User: What is the target, and where does the binder sit?

Model: It is PptA, a bacterial phenylpyruvate tautomerase of the 4-oxalocrotonate tautomerase family. The site is mostly loops, drawing together the target's N-terminus, a basic stretch and its C-terminal region.

User: Here is the target: MAQVKIYGHKATLERNKIAISEIIHNAITQIFRIPKDKRFHRFFYLEDENFIYPSPRTDNYLIIEIHIMSGRLTTTKKDLIKRLFADFQTQLNISSVDVEIVILESPPENWGFRGLNGDDANLVYPINI

And the starting minibinder, 63 residues long: SLFEEWLEKYSDELSEEFVKDLRSFLKYAKEYGEDLRETLEEVEKLAKKHNITFHEAIQTMSE

The predicted pose of the binder on its target:
Amino acid sequence: MAQVKIYGHKATLERNKIAISEIIHNAITQIFRIPKDKRFHRFFYLEDENFIYPSPRTDNYLIIEIHIMSGRLTTTKKDLIKRLFADFQTQLNISSVDVEIVILESPPENWGFRGLNGDDANLVYPINI
Amino acid sequence: SLFEEWLEKYSDELSEEFVKDLRSFLKYAKEYGEDLRETLEEVEKLAKKHNITFHEAIQTMSE
């Protein structure tokens, strides 16, 4: 499971929401090998007075927090980040200076879904690649 | 096929969603080099352990 939070200016996120969600989901499912129907995205629309950041960031500035179970290889996580920078540039013309990505990991026992602890779910896809 | 065999075994849970989820589940288990029959038996064990349907167990193991 990947739980994703996307923060940005309201106008930017509203205009690009579908494309942003597709970019993130395609990268996560292809690189982490998670089933394609397991999309968990939340958009946080920020008013200008509530979103403070230094130049050279622009009104396209995005923060992406990706919560996953721990155990994946460092190279896999770095490849996800590289893929996201590339796809935002090529598909939305949003430069790497306007995209910030944080991968947040917690062990499987710290997760709960479908009424189970995450370490009791016996996931079919690997979390150690 | 193993897909058809287990779809028939759980035909009382048949739906468009169940067919889609079982097909996807077997695809991912195969891609990860899992023994597909053993993996389907693990679905049954999870369903029994948590008192949920076979389809719900597939969904849980795919979250």

Model: All structures and binding changes here are computed predictions, not measurements. Each variant is compared with the baseline, the best design so far.

User: Binder Tyr28 touches target Pro35 and Lys36, His50 touches Leu116, and Glu63 forms salt bridges with Lys38 and Arg114. What is the predicted verdict on Y28L + H50S + E63A: help, hindrance or neither?

Model: A hindrance, with no reliable pose. Losing the salt bridges may matter, but both rings vanish too.

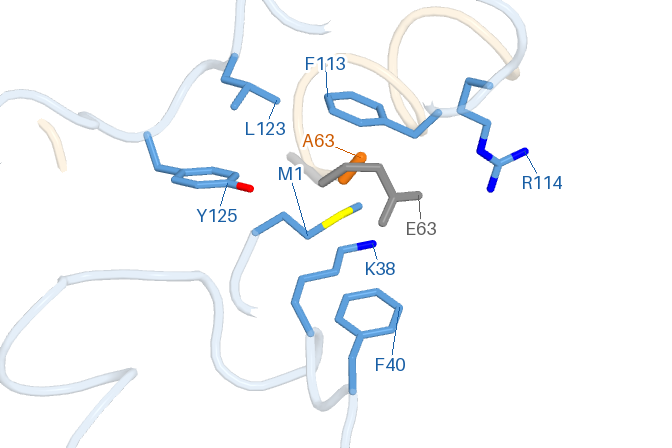
E63A near target Met1, Lys38 and Arg114, with the old side chain gray, the new orange and the target blue. Here and below, any dashes link polar atoms that lie close in one sampled model; only those that persist from model to model count as bonds in the text.

User: Binder Leu46 grazes target Asp120 and Ala121, and Ser62 grazes Pro35 and Lys38. Does L46A + S62N + E63R, again replacing the bridging glutamate, reduce predicted affinity?

Model: Yes, and the placement becomes uncertain. Arginine facing target Lys38 and Arg114 could be repelled, though it isn't tested alone.

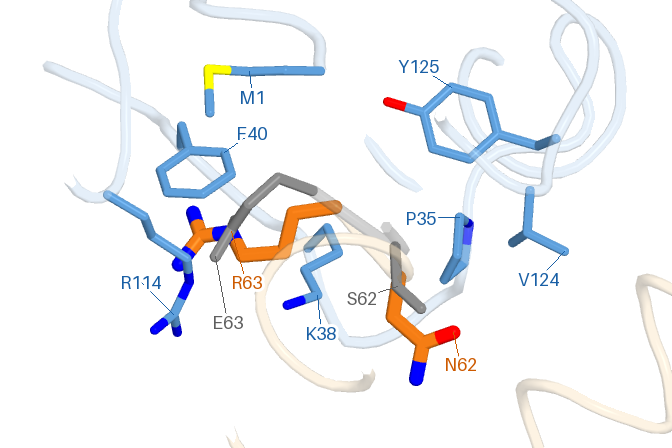
E63R and S62N, overlaid on the earlier pose, near target Pro35, Lys38 and Arg114.

User: Binder Glu42 brushes target Asn122, while Met61 rests on it and hydrogen-bonds to Val124, backbone to backbone. Is predicted binding lost with E42L + M61F + E63G?

Model: Yes, it declines, without a dependable pose. Removal of the acid at 63 is the common thread so far, and a plausible cause.

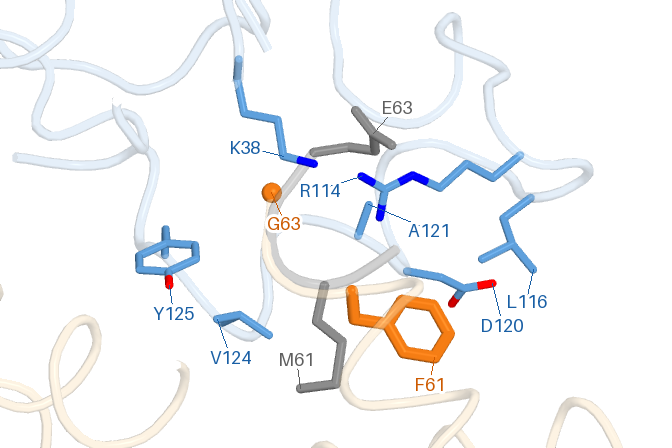
E63G and M61F near target Lys38, Arg114 and Val124.

User: And the predicted verdict on S62T alone, where serine only skims target Pro35, Lys38, Val124 and Tyr125?

Model: A help, so it becomes the baseline. Threonine hydrogen-bonds to target Lys38 and packs against Pro35, probably because it adds a methyl while keeping the hydroxyl. Binder Tyr28 also shifts its hydrogen bond from the target's Lys36 backbone to Arg33's.

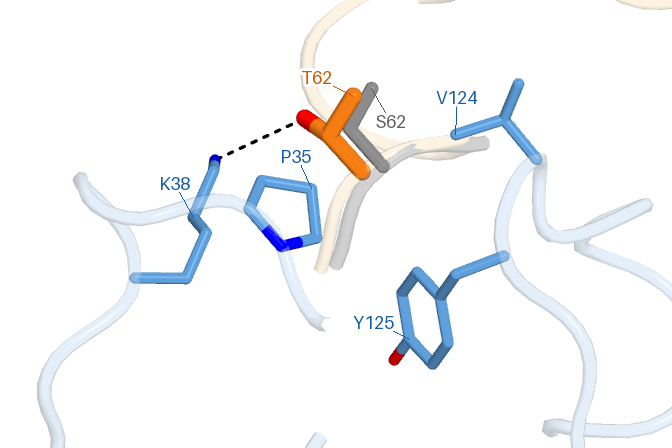
S62T near target Pro35 and Lys38.

User: Binder Tyr32 lies against target Arg33, His50 contacts Leu116 and Asp120, and Glu63 keeps its bridges. Does Y32T + H50R + E63D reduce predicted affinity?

Model: Yes, and no convincing pose emerges. The acidic charge survives, so the changes at 32 and 50 are possible culprits.

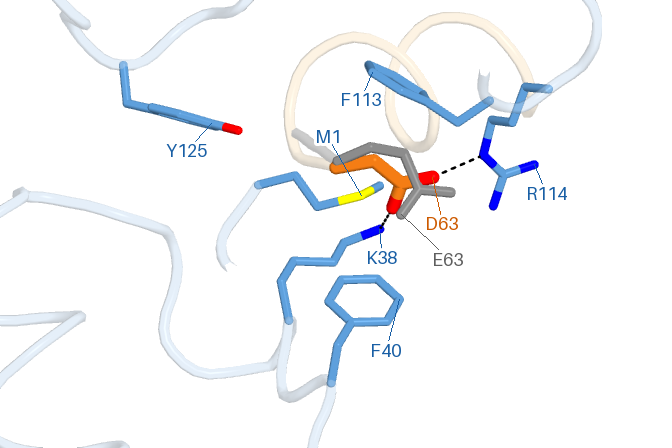
E63D near target Lys38, Phe113 and Arg114.

User: Binder Thr60 rests on target Ala121, and Glu63 pairs with Lys38 and Arg114. Is predicted binding lost with T60V + E63D?

Model: No, it's gained, and both carry forward. Asp63 keeps the glutamate's contacts, while Val60 additionally reaches target Arg114 and Leu116. Trading a hydroxyl for a methyl probably suits those carbon-rich surfaces, though neither substitution is isolated.

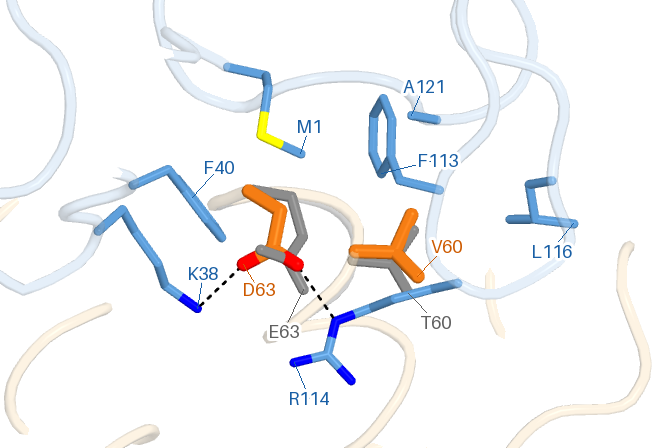
E63D and T60V near target Lys38, Arg114, Leu116 and Ala121.

User: Binder Lys48 has no lasting target contact. Is K48E expected to help or hinder?

Model: Neither, really, so the baseline stays. Glutamate makes no steady contact either, which likely explains why reversing the charge matters little.

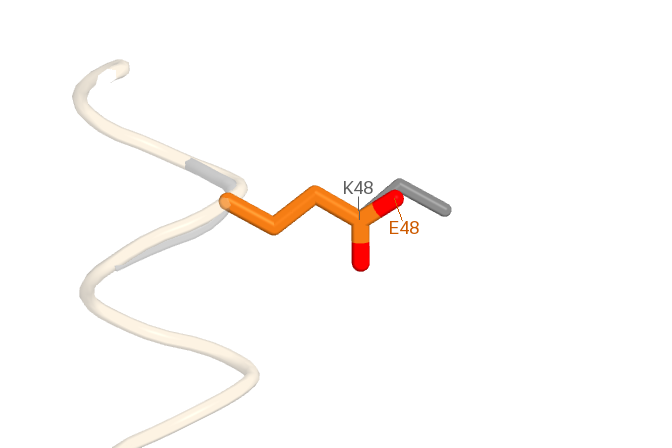
K48E, with no target residue close enough to draw.

User: Binder Phe25 sits on target Val124, while Tyr28 touches Arg33, Pro35, Val124 and Tyr125. Does F25L + Y28I reduce predicted affinity?

Model: Yes, it does. Both smaller residues still touch target Val124, and Ile28 keeps Pro35, but the tyrosine's hydrogen bond to Arg33 goes, as do those from binder His50 and Thr62. Removing both rings may leave this patch underfilled.

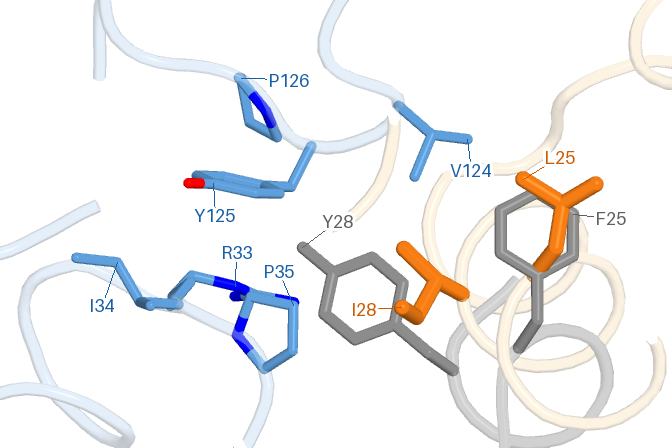
Y28I and F25L near target Arg33, Pro35 and Val124.

User: Binder Tyr28 has those same partners, Tyr32 leans on target Arg33, and Glu34 has no steady partner. Is predicted binding lost with Y28I + Y32W + E34K?

Model: No, it's gained, giving a new baseline. Trp32 spreads across target Arg33, Tyr125, Pro126 and Ile129, while Ile28 contacts Pro35 and Val124. Lys34 reaches Val124 too, and binder Glu31 gains a salt bridge to Arg33. Isoleucine evidently can fit at 28, perhaps because Phe25 remains and the broad indole adds coverage.

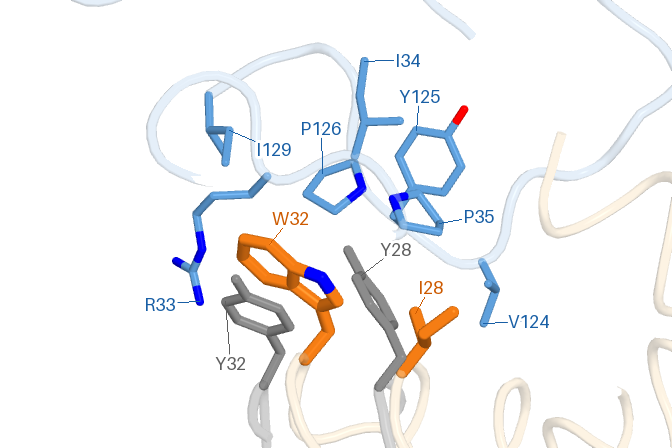
Y28I and Y32W near target Arg33, Pro35, Tyr125, Pro126 and Ile129.

User: Binder Tyr10, Leu22 and Ile52 make no steady target contacts. What is the predicted verdict on Y10H + L22A + I52M?

Model: Little difference, so it isn't kept. Met52 just brushes target Leu116, and new hydrogen bonds from binder Glu42 and Gln59 bring no clear net benefit.

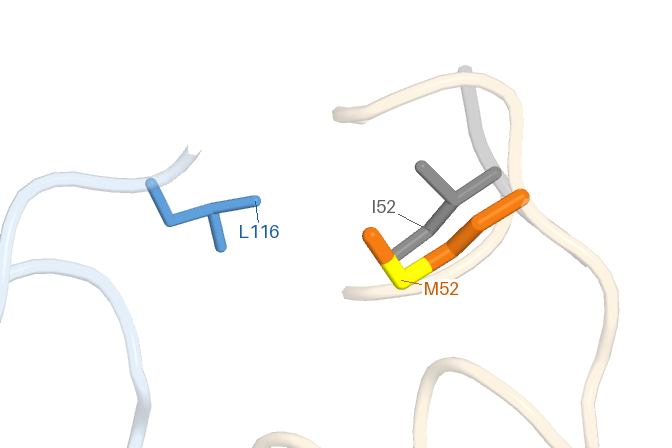
I52M near target Leu116.

User: Binder Phe3 also lacks a steady partner. Does F3V reduce predicted affinity?

Model: No, it leaves it about as is, and the baseline stands. Valine likewise stays off the interface.

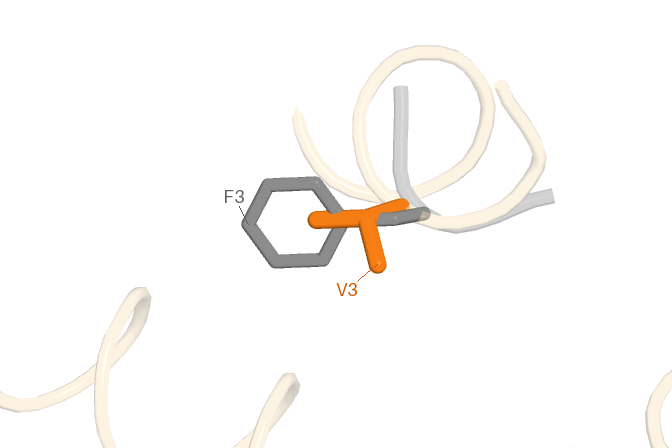
F3V, with no target residue within drawing range.

User: Binder Lys34 touches target Val124, Gln59 hydrogen-bonds to Arg114, and Asp63 bridges Lys38 and Arg114. Is predicted binding lost with K34A + Q59K + D63E?

Model: Yes, it declines. Ala34 loses Val124, and Lys59 puts positive charge beside target Arg114, probably unfavorably. Glu63 keeps the bridges but drops a backbone hydrogen bond to target Met1. Any of these could contribute.

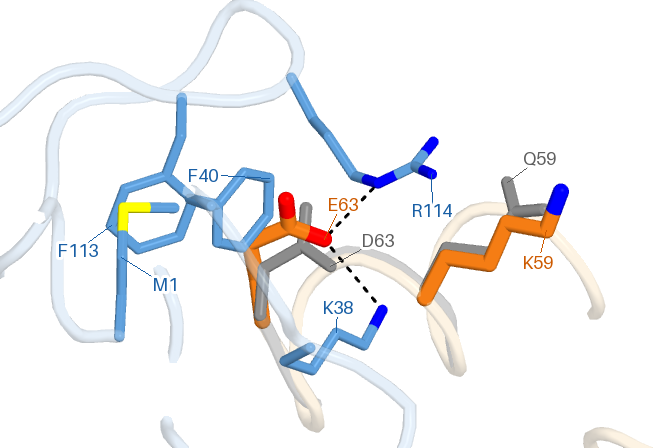
D63E and Q59K near target Met1, Lys38 and Arg114.

User: What is the predicted verdict on D63N alone, at that same bridging aspartate?

Model: A hindrance. Asparagine hydrogen-bonds to target Arg114, but the salt bridges and Met1 contacts disappear. Since the shape hardly changes, this is the clearest sign that the side chain's charge matters.

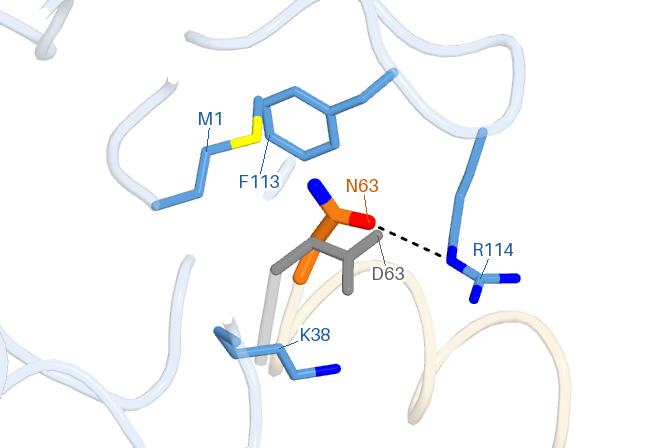
D63N near target Met1, Lys38 and Arg114.

User: Binder Ile28 covers target Pro35 and Val124, Glu42 grazes Asn122, and Asp63 holds its bridges. Does I28A + E42N + D63V reduce predicted affinity?

Model: Yes, greatly. Ala28 scarcely reaches Val124, Asn42 still grazes Asn122, and Val63 retains its backbone hydrogen bonds without the salt bridges. Packing and charge pairing probably suffer together.

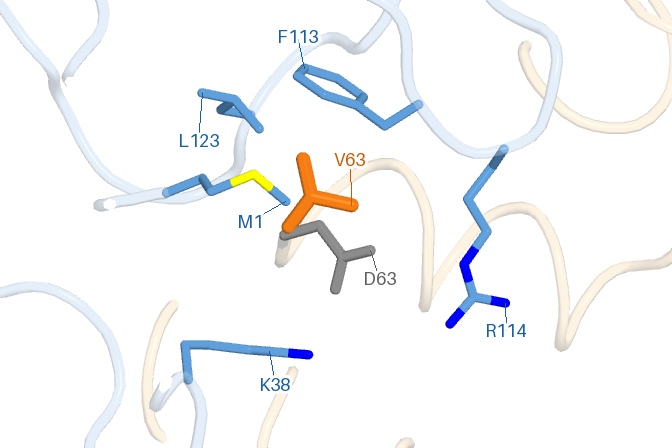
D63V near target Met1, Lys38 and Arg114.

User: Binder Ala29 only brushes target Val124. Is predicted binding lost with A29D?

Model: Yes, it falls sharply. Aspartate makes no steady contact, and losing so light a touch hardly explains the drop. A charge may be costly beside that nonpolar residue, or may disturb the binder's helix packing.

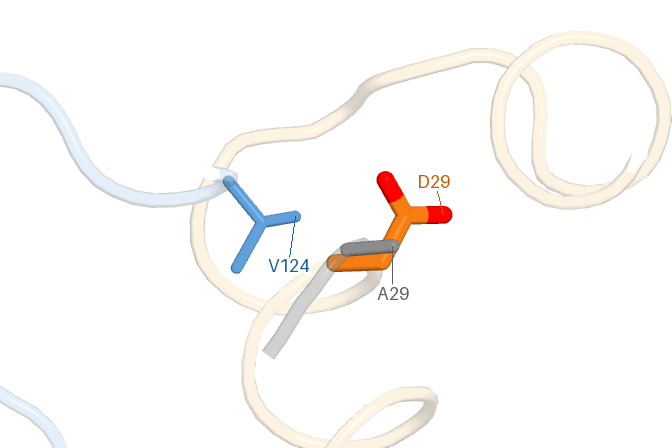
A29D near target Val124.

User: Binder Ala29 and Lys34 border target Val124, and Gln59 bonds to Arg114. What is the predicted verdict on A29E + K34R + Q59S?

Model: A major hindrance, with no trustworthy pose. That fits position 29 rejecting acids, although the other substitutions may share the blame.

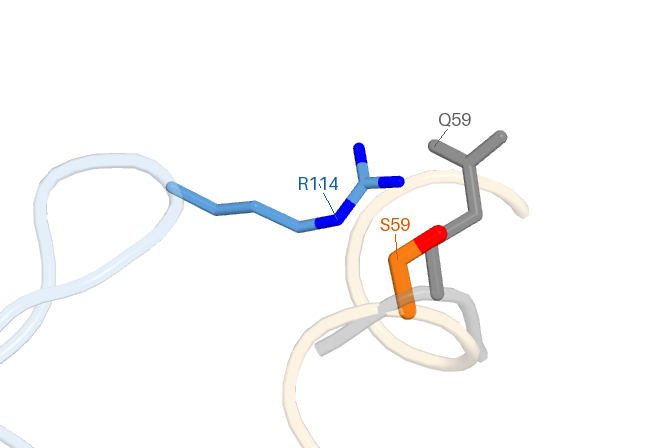
Q59S, overlaid on the earlier pose, near target Arg114.

User: Binder Ser11, in the first helix, has no steady target contact. Does S11P reduce predicted affinity?

Model: No, it's about the same, and isn't adopted. Proline can disrupt helices, but this one stays off the interface and appears tolerated.

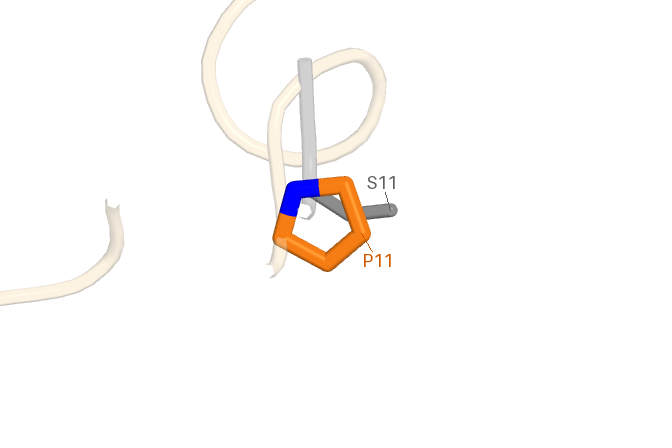
S11P, with no target residue near enough to show.

User: Binder Asp21 sits near target Asp37, while Lys45 and Ile52 have no steady partners. Is predicted binding lost with D21S + K45A + I52M?

Model: No, it's gained, and all are kept. Ser21 and Ala45 make no steady contacts, Met52 grazes target Leu116, and binder Gln59 switches its hydrogen bond from Arg114 to Lys38. Relieving repulsion between the aspartates is a plausible reason, since I52M appeared earlier without a net gain.

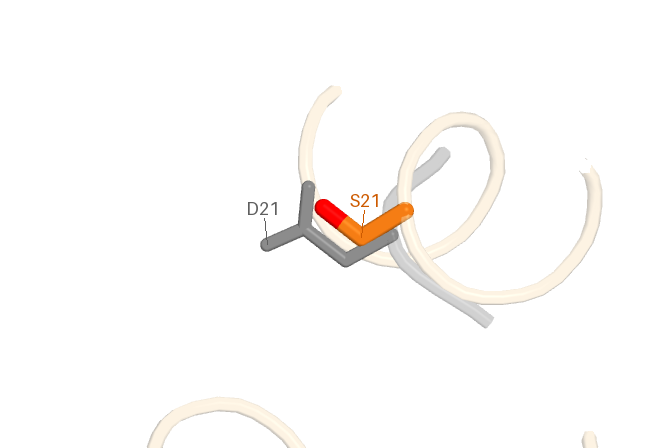
D21S, with no target residue close enough to appear.

User: Which design is best overall?

Model: This last one, predicted to bind far better than the start, with a confidently modelled interface: SLFEEWLEKYSDELSEEFVKSLRSFLKIAKEWGKDLRETLEEVEALAKKHNMTFHEAIQVMTD

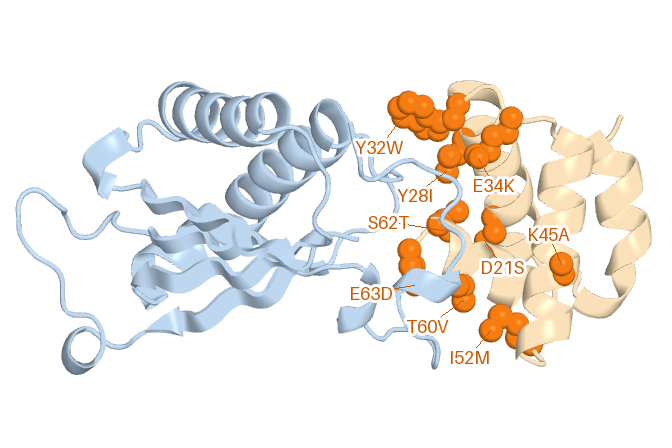
The final complex, with the target pale blue, the binder pale orange and the changed side chains as orange spheres.

User: So what does this target want from a binder?

Model: The predictions favor an acid at binder position 63, paired with target Lys38 and Arg114. Nearby, they favor threonine at 62 to hydrogen-bond with Lys38, and probably valine at 60 against Arg114 and Ala121. Binder Met61 adds a backbone hydrogen bond to target Val124, and His50 packs against Leu116.

Around target Pro35 and Val124 through Ile129, they favor substantial nonpolar coverage from binder Phe25, Ile28 and Trp32, flanked by Lys34 and by Glu31 pairing with target Arg33. These roles are less certain, being drawn from contacts and combined substitutions.

They argue against neutralizing binder position 63 or replacing the small Ala29 with an acid and, more tentatively, against shrinking 25 and 28 together, a positive charge at 59 or a negative one at 21.